# Nanobody substitutions against a HigA family antidote protein

The target is the HigA family addiction module antidote protein from Syntrophomonas wolfei.

Target sequence: MSRIKNIHPGEVLNEEFLKPLGITPYALAKEIKVDQTRISEIIRGKRRISPDTAIRLGKYFKTSPQLWLGLQNDFDLEEEILKKRKEFMDIKPQRSAQNRAKKYSMH

Starting nanobody (VHH), numbered sequentially along the chain: EVQLVESGGGVVQPGGSLRLSCVASRITVSNNNMAWYRQTPGNQRDWLATILKSGSTYYADSVKGRFTVSRDNAKNTVYLQMNSLRPEDTALYYCRDYNRHYWGQGTLVTVSS

Here is the predicted structure of the unmutated complex.
Amino acid sequence: MSRIKNIHPGEVLNEEFLKPLGITPYALAKEIKVDQTRISEIIRGKRRISPDTAIRLGKYFKTSPQLWLGLQNDFDLEEEILKKRKEFMDIKPQRSAQNRAKKYSMH
Amino acid sequence: EVQLVESGGGVVQPGGSLRLSCVASRITVSNNNMAWYRQTPGNQRDWLATILKSGSTYYADSVKGRFTVSRDNAKNTVYLQMNSLRPEDTALYYCRDYNRHYWGQGTLVTVSS
């Protein structure tokens, strides 16, 4: 049951920023000047945080835009790994890279 | 159940340094997105820094360049190194696990001359 849940950045936005500050999704959309649908879909996990949204959130909450993009990036990577783990494990390192890695580990 | 125990707070003069620790149980800090927040009396919690599962770090503008978040996976601990401390950094500091929405107990930092 309690495998590590892959947390969509919209859940982080809602649970760590909106709810604690008493900000509704409607009010957020107004303040950062985007359609309500964009915010509601992000919070529901239906829409990714784009660079445009990350910049707006960064200004409003005094976070960096990179926080939101990083959360999105980590979510996307984990989703892909969960879907295709076996497929990715079959990819082998390039031979020169393996030889360089072994050479460095000798020291 | 997950527990997060913050420590390392104390009284320090302006310009001083402190390192806060957050020891986690029942989770592995390297498998989770971990964050630091602080709270002053009468105010809501402010986000300060995040270290992602990937190891990438992000900072609020107010602390960028002065604070560094890191982790020691062997000790299952997240750190917040705080340099060039100012009186406005006086607050109760919290560690947080984003993946499971847990709060620690907090550790008090007082910066006073």

All structures and outcomes here are computed predictions, and none has been tested by experiment.

## The end of CDR2, with CDR3

The first design carries Y59T, in the binder's CDR2, where the tyrosine only grazes target S64. Its predicted binding is on par with that of the starting nanobody, which remains the working design. T59 makes no lasting contact with the target, so the ring probably contributes little.

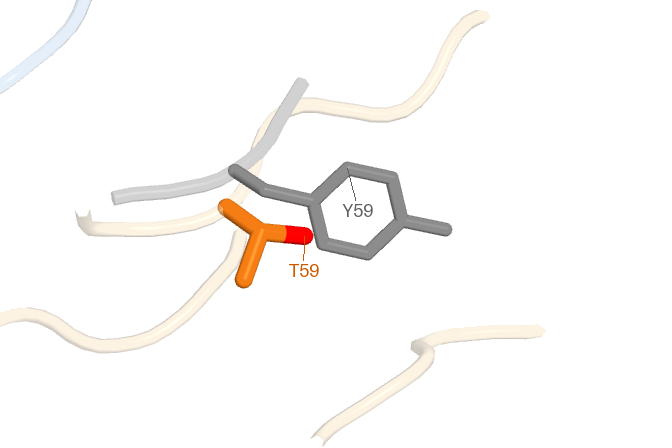
Binder substitution Y59T has no target residue near enough to draw, and close-ups show the old side chain in gray, the new one in orange and target residues in blue. Throughout, dashed lines are the polar contacts of just the one model drawn; the description keeps to bonds found in a majority of the models.

Y59S+N99Y changes the same tyrosine along with N99 in CDR3, which lies against target I4 and I7. The predicted verdict on binding is neutral, and neither substitution is kept. S59 stays clear of the target, while Y99 keeps both isoleucine contacts and reaches target K5. Extra contact near the target's N-terminus seems to be worth little.

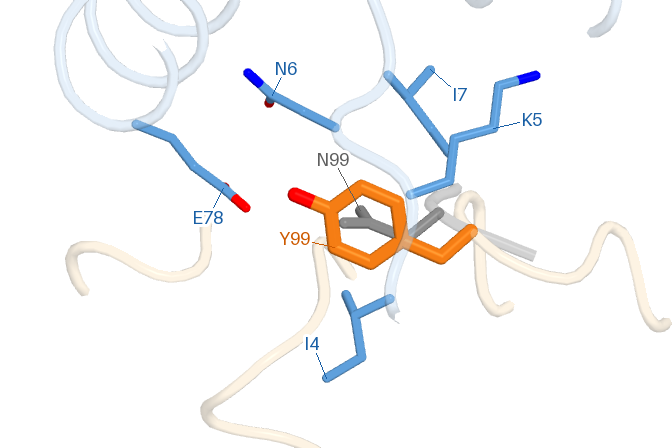
Binder substitution N99Y is shown with target I4, K5, N6, I7 and E78.

Y58N replaces a CDR2 ring that rests on target Q66, L67 and G70. The variant is predicted to destabilize binding and is set aside. N58 stays against L67 and hydrogen bonds to target S64, but it leaves Q66 and G70, and binder L52 loses touch with target D74. An exposed hydrogen bond, competing with water, may be poor compensation for that packing.

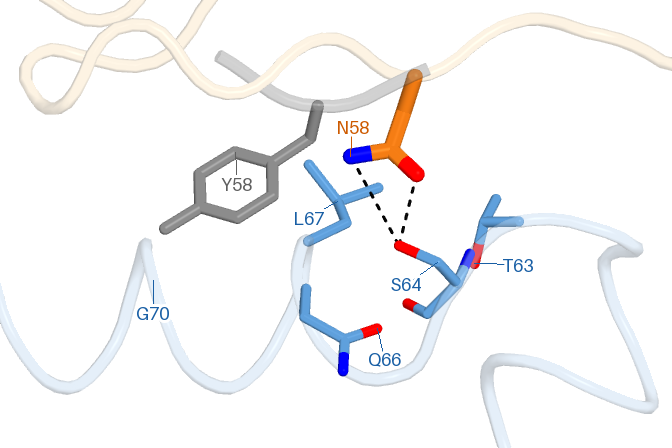
Binder substitution Y58N is shown with target T63, S64, Q66, L67 and G70.

Y58P+Y98W replaces that same ring together with Y98 in CDR3, which sits against target V12 and E16. Predicted affinity improves, and this becomes the working design. W98 keeps the tyrosine's partners and extends to target F17, L67 and L71, a hydrophobic patch well suited to a large indole. P58 touches only L67, while binder framework residue D61 now meets target K62 and forms a hydrogen bond with it, backbone to backbone.

The wider reach of W98 is a plausible cause, but proline could also help by restraining the backbone, and neither substitution is tested alone. The gain does suggest that a ring at binder position 58 is not essential.

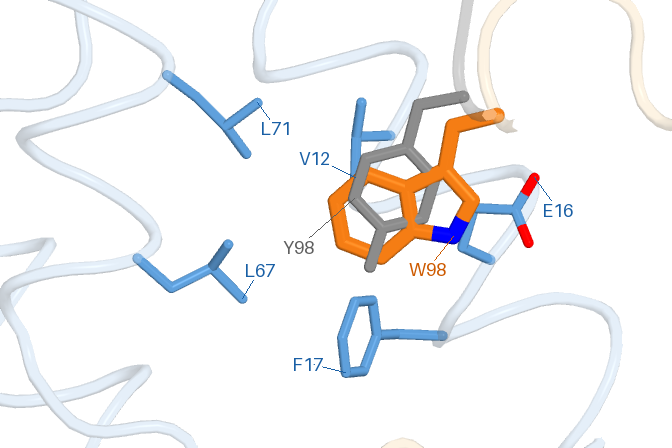
Binder substitution Y98W is shown with target V12, E16, F17, L67 and L71.

## CDR2 and CDR1 along the target's L67 to D74 helix

T50V alters a CDR2 threonine that touched target L67 at the start but has no consistent contact in the working design. The predicted outcome is an improvement in binding, and V50 is carried forward. The valine just brushes L67. Elsewhere, binder P58 gains contact with target Q66, and binder N99 eases away from target I7.

So light a touch does not fully explain the gain. Valine has nearly the shape of threonine, with a methyl in place of the hydroxyl, and it may simply sit more comfortably beside a nonpolar surface.

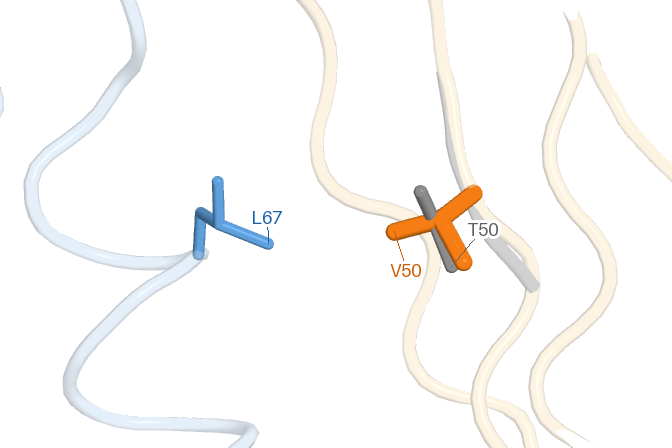
Binder substitution T50V is shown with target L67.

L52F enlarges a CDR2 leucine that lies over target G70 and L71. Binding is predicted to be weaker than that of the working design, so the leucine stays. F52 touches the same residues while the polar contacts around it shift. Binder N33 gains a hydrogen bond and binder K53 a salt bridge to target D74, but the hydrogen bonds from binder S54 to D74 and from binder W98 to target E16 disappear. In this setting, the ring seems to disturb its neighbors without finding new surface.

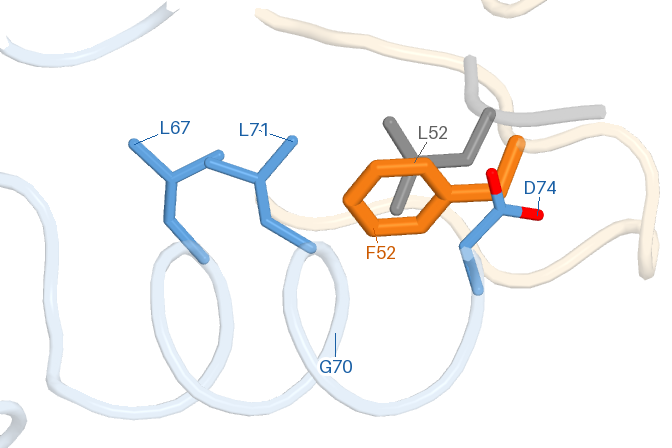
Binder substitution L52F is shown with target L67, G70, L71 and D74.

N31D puts a negative charge in CDR1, where the asparagine makes only glancing contact with target I4. The computed verdict is neutral, and the working design stands. D31 meets I4 just as lightly, which suggests a position too peripheral for the charge to matter.

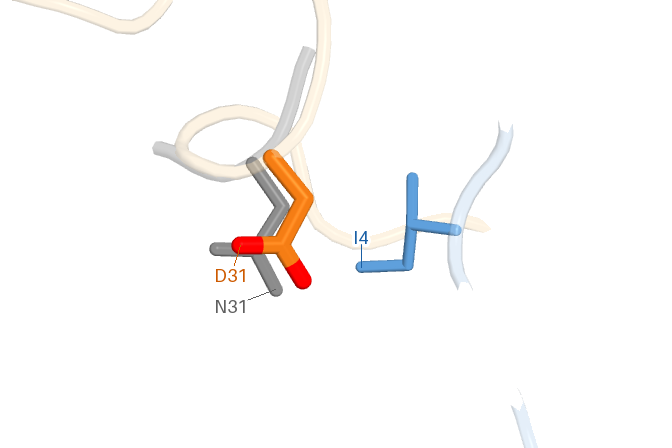
Binder substitution N31D is shown with target I4.

N33Y, also in CDR1, replaces an asparagine that scarcely reaches target L71. This variant is predicted to stabilize binding and becomes the working design. Y33 lies against target L71 and D74 and hydrogen bonds to D74. Tyrosine probably suits this mixed surface because its ring can cover the leucine while its hydroxyl serves the carboxylate.

The neighbors adjust as well. Binder K53 settles against D74 and bonds to it through the binder's backbone, giving up a salt bridge with target E78. Binder S54 loses its earlier hydrogen bond to D74, although its backbone bonds to D74 in the new working design, and binder P58 leaves target Q66.

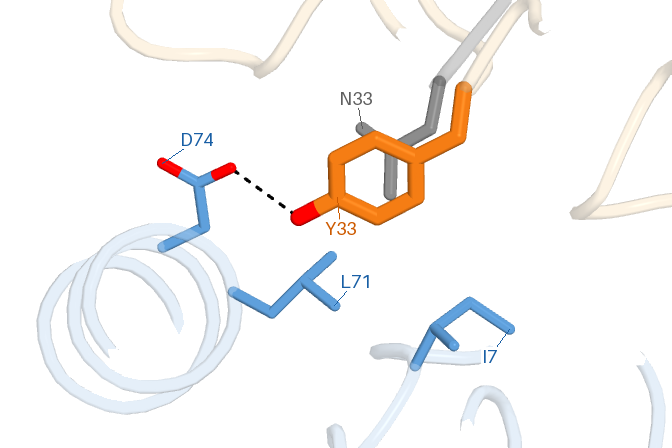
Binder substitution N33Y is shown with target I7, L71 and D74.

## CDR3 and its neighbors across the interface

N99I changes the CDR3 asparagine, which by now only skims target I7. Predicted affinity is unaltered, and the substitution is not kept. I99 nestles against target I4 and I7, a reasonable hydrophobic match. As with tyrosine at this position, the added contact brings no evident return, perhaps because the target's N-terminal segment is flexible.

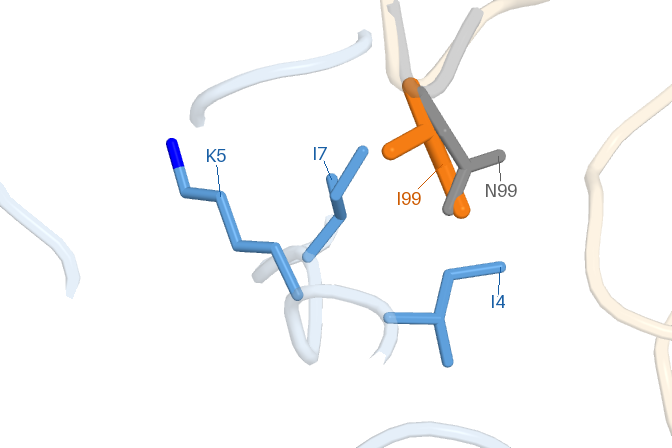
Binder substitution N99I is shown with target I4, K5 and I7.

L52F+N99I combines two earlier substitutions, now with Y33 present, replacing the leucine over target G70 and L71 and the asparagine near target I7. The prediction is no change in binding, so the working design is retained. F52 adds target L67 to the leucine's partners, and I99 contacts target K5 and I7. Binder N31 moves against target I4, and binder Y37 and R96 bond to the backbone of target E16 and E15, respectively. In exchange, binder K53 loses its hold on target D74, and binder Q44 its bond to the backbone of target P20.

Gains and losses may cancel. The cost of phenylalanine seems to depend on its surroundings, but in neither setting does it offer a predicted advantage.

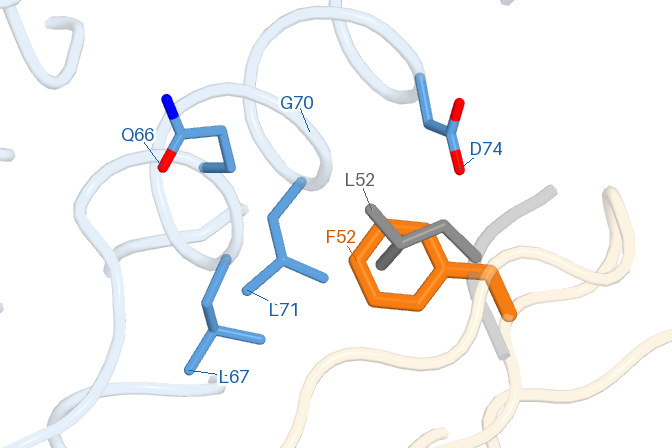
Binder substitution L52F is shown with target Q66, L67, G70, L71 and D74.

Y33N+H101G removes the tyrosine that engages target L71 and D74, along with a CDR3 histidine resting on target E15. The pair is predicted to bind more weakly than the working design and is dropped. N33 hardly reaches L71, and G101 has no stable contact. Binder K53 comes away from D74, while binder S54 regains its earlier bond to D74 and binder P58 returns to target Q66. This largely undoes the rearrangement seen with N33Y, so losing the tyrosine probably accounts for some of the decline. The histidine's share cannot be separated.

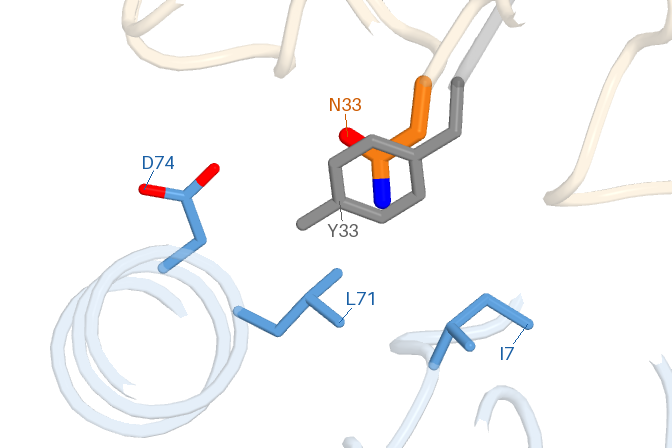
Binder substitution Y33N is shown with target I7, L71 and D74.

## Around the target's acidic residues D74 and E16

K53Q removes the charge from the CDR2 lysine, which leans on target D74 and bonds to it through the binder's backbone. The predicted verdict is neutral, and K53 stays. Q53 preserves both interactions, suggesting that backbone placement and side-chain length matter more here than a positive charge.

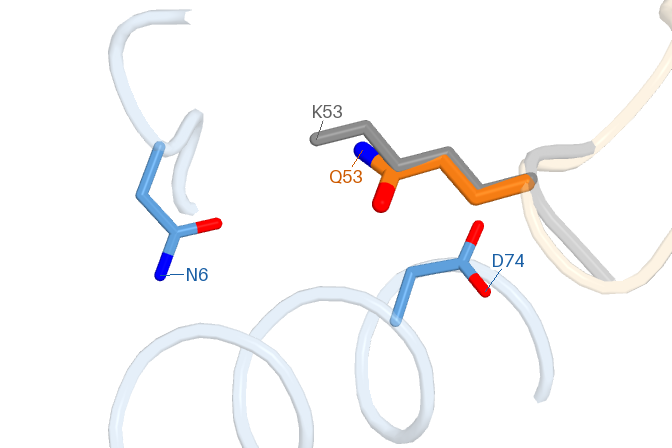
Binder substitution K53Q is shown with target N6 and D74.

V50T+K53R restores threonine in place of the valine that brushes target L67 and changes the same lysine beside target D74. The variant is predicted to destabilize binding and is not adopted. T50 has no persistent contact. R53 keeps the lysine's interactions and adds a salt bridge with target E78. Since T50V alone was favorable earlier, its reversal is the likelier cause, and the salt bridge does not make up the difference. Arginine's own effect is not isolated.

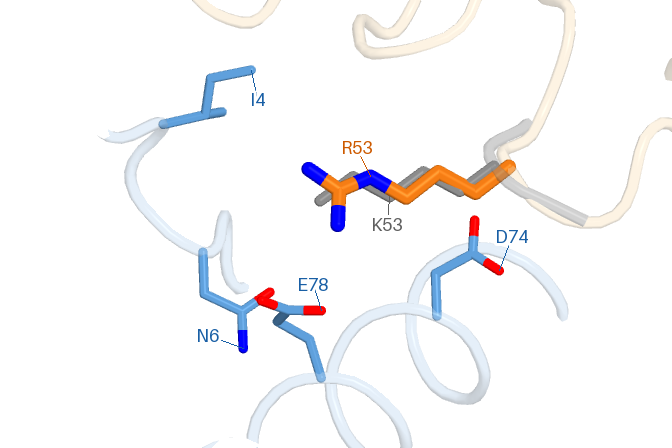
Binder substitution K53R is shown with target I4, N6, D74 and E78.

S54P replaces the CDR2 serine whose backbone hydrogen bonds to target D74. Predicted affinity is compromised, so the serine is kept. P54 is left with only a faint contact to D74. Proline has no amide hydrogen to donate, which likely explains the missing bond, and its ring may also strain the loop.

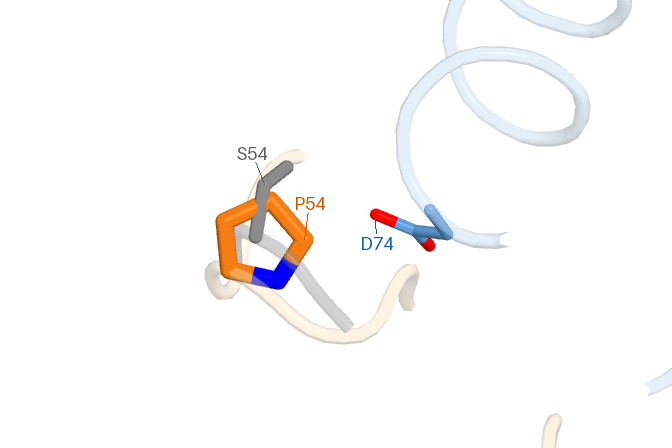
Binder substitution S54P is shown with target D74.

R96H changes the CDR3 arginine that lies along target E16 and forms a salt bridge with it. No change in binding is predicted, and the working design keeps R96. H96 hydrogen bonds to E16, while binder Y37 and W98 lose their bonds to that glutamate. The contacts alone would suggest a cost and do not explain the tie, but the salt bridge appears to be replaceable.

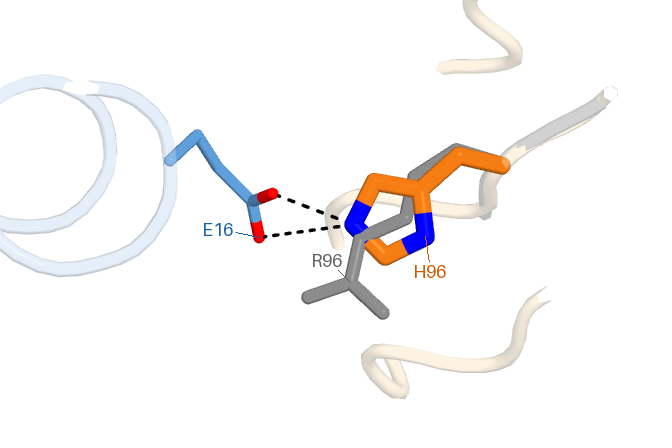
Binder substitution R96H is shown with target E16.

K53S shortens the lysine that rests against target D74 and bonds to it by the backbone. Predicted binding is weaker than that of the working design, which is retained. S53 keeps the backbone bond and adds a side-chain bond to D74, but no longer lies against it. Binder S54 loses its own backbone bond to D74, while binder P58 regains target Q66. Given that glutamine is tolerated, a longer side chain probably helps seat this loop in a way that serine's extra bond cannot.

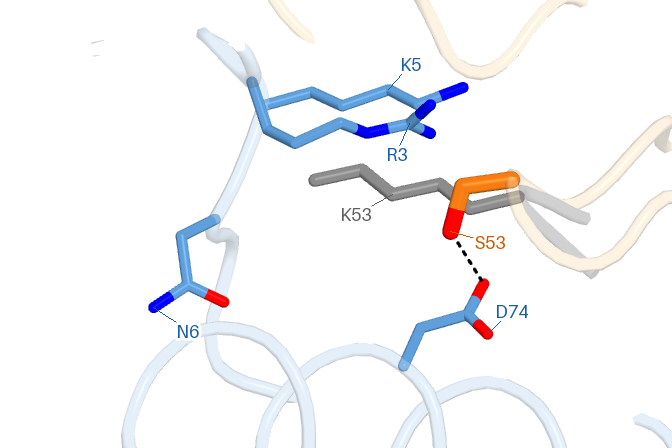
Binder substitution K53S is shown with target R3, K5, N6 and D74.

## What the target asks of a binder

The best design overall carries N33Y+T50V+Y58P+Y98W. It is predicted to bind far better than the starting nanobody, and its interface is modelled with confidence.

Final sequence: EVQLVESGGGVVQPGGSLRLSCVASRITVSNNYMAWYRQTPGNQRDWLAVILKSGSTPYADSVKGRFTVSRDNAKNTVYLQMNSLRPEDTALYYCRDWNRHYWGQGTLVTVSS

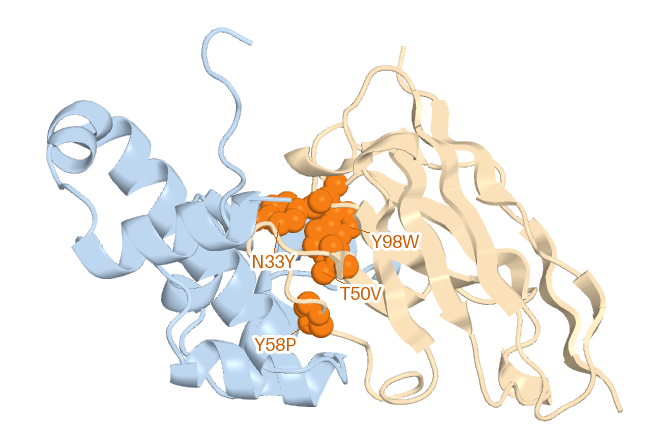
The whole final complex shows the target in pale blue and the binder in pale orange, with side chains that differ from the start as orange spheres.

The predictions favor covering the target's hydrophobic patch of V12, F17, L67 and L71. Binder W98 spans it, supported by framework W47, valine at 50, leucine at 52 and proline at 58, although W98 and P58 are only assessed together. Target D74 is best served by tyrosine at binder position 33, a long side chain such as lysine or glutamine at 53, and free backbone amides at 53 and 54. Target E16 takes polar contacts from binder Y37, W98 and R96, with histidine an acceptable alternative at 96. Binder Q44, D61 and H101 add contacts at target P20 and L21, K62, and E15, respectively, though their individual worth is untested.

The predictions disfavor threonine at binder position 50, serine at 53, proline at 54, asparagine at 58 and, depending on context, phenylalanine at 52. The substitutions tried at 31, 59 and 99 make little difference. Added salt bridges and contacts near the target's N-terminus bring no evident gain, whereas the favored designs fit the hydrophobic patch closely and keep D74 hydrogen bonded.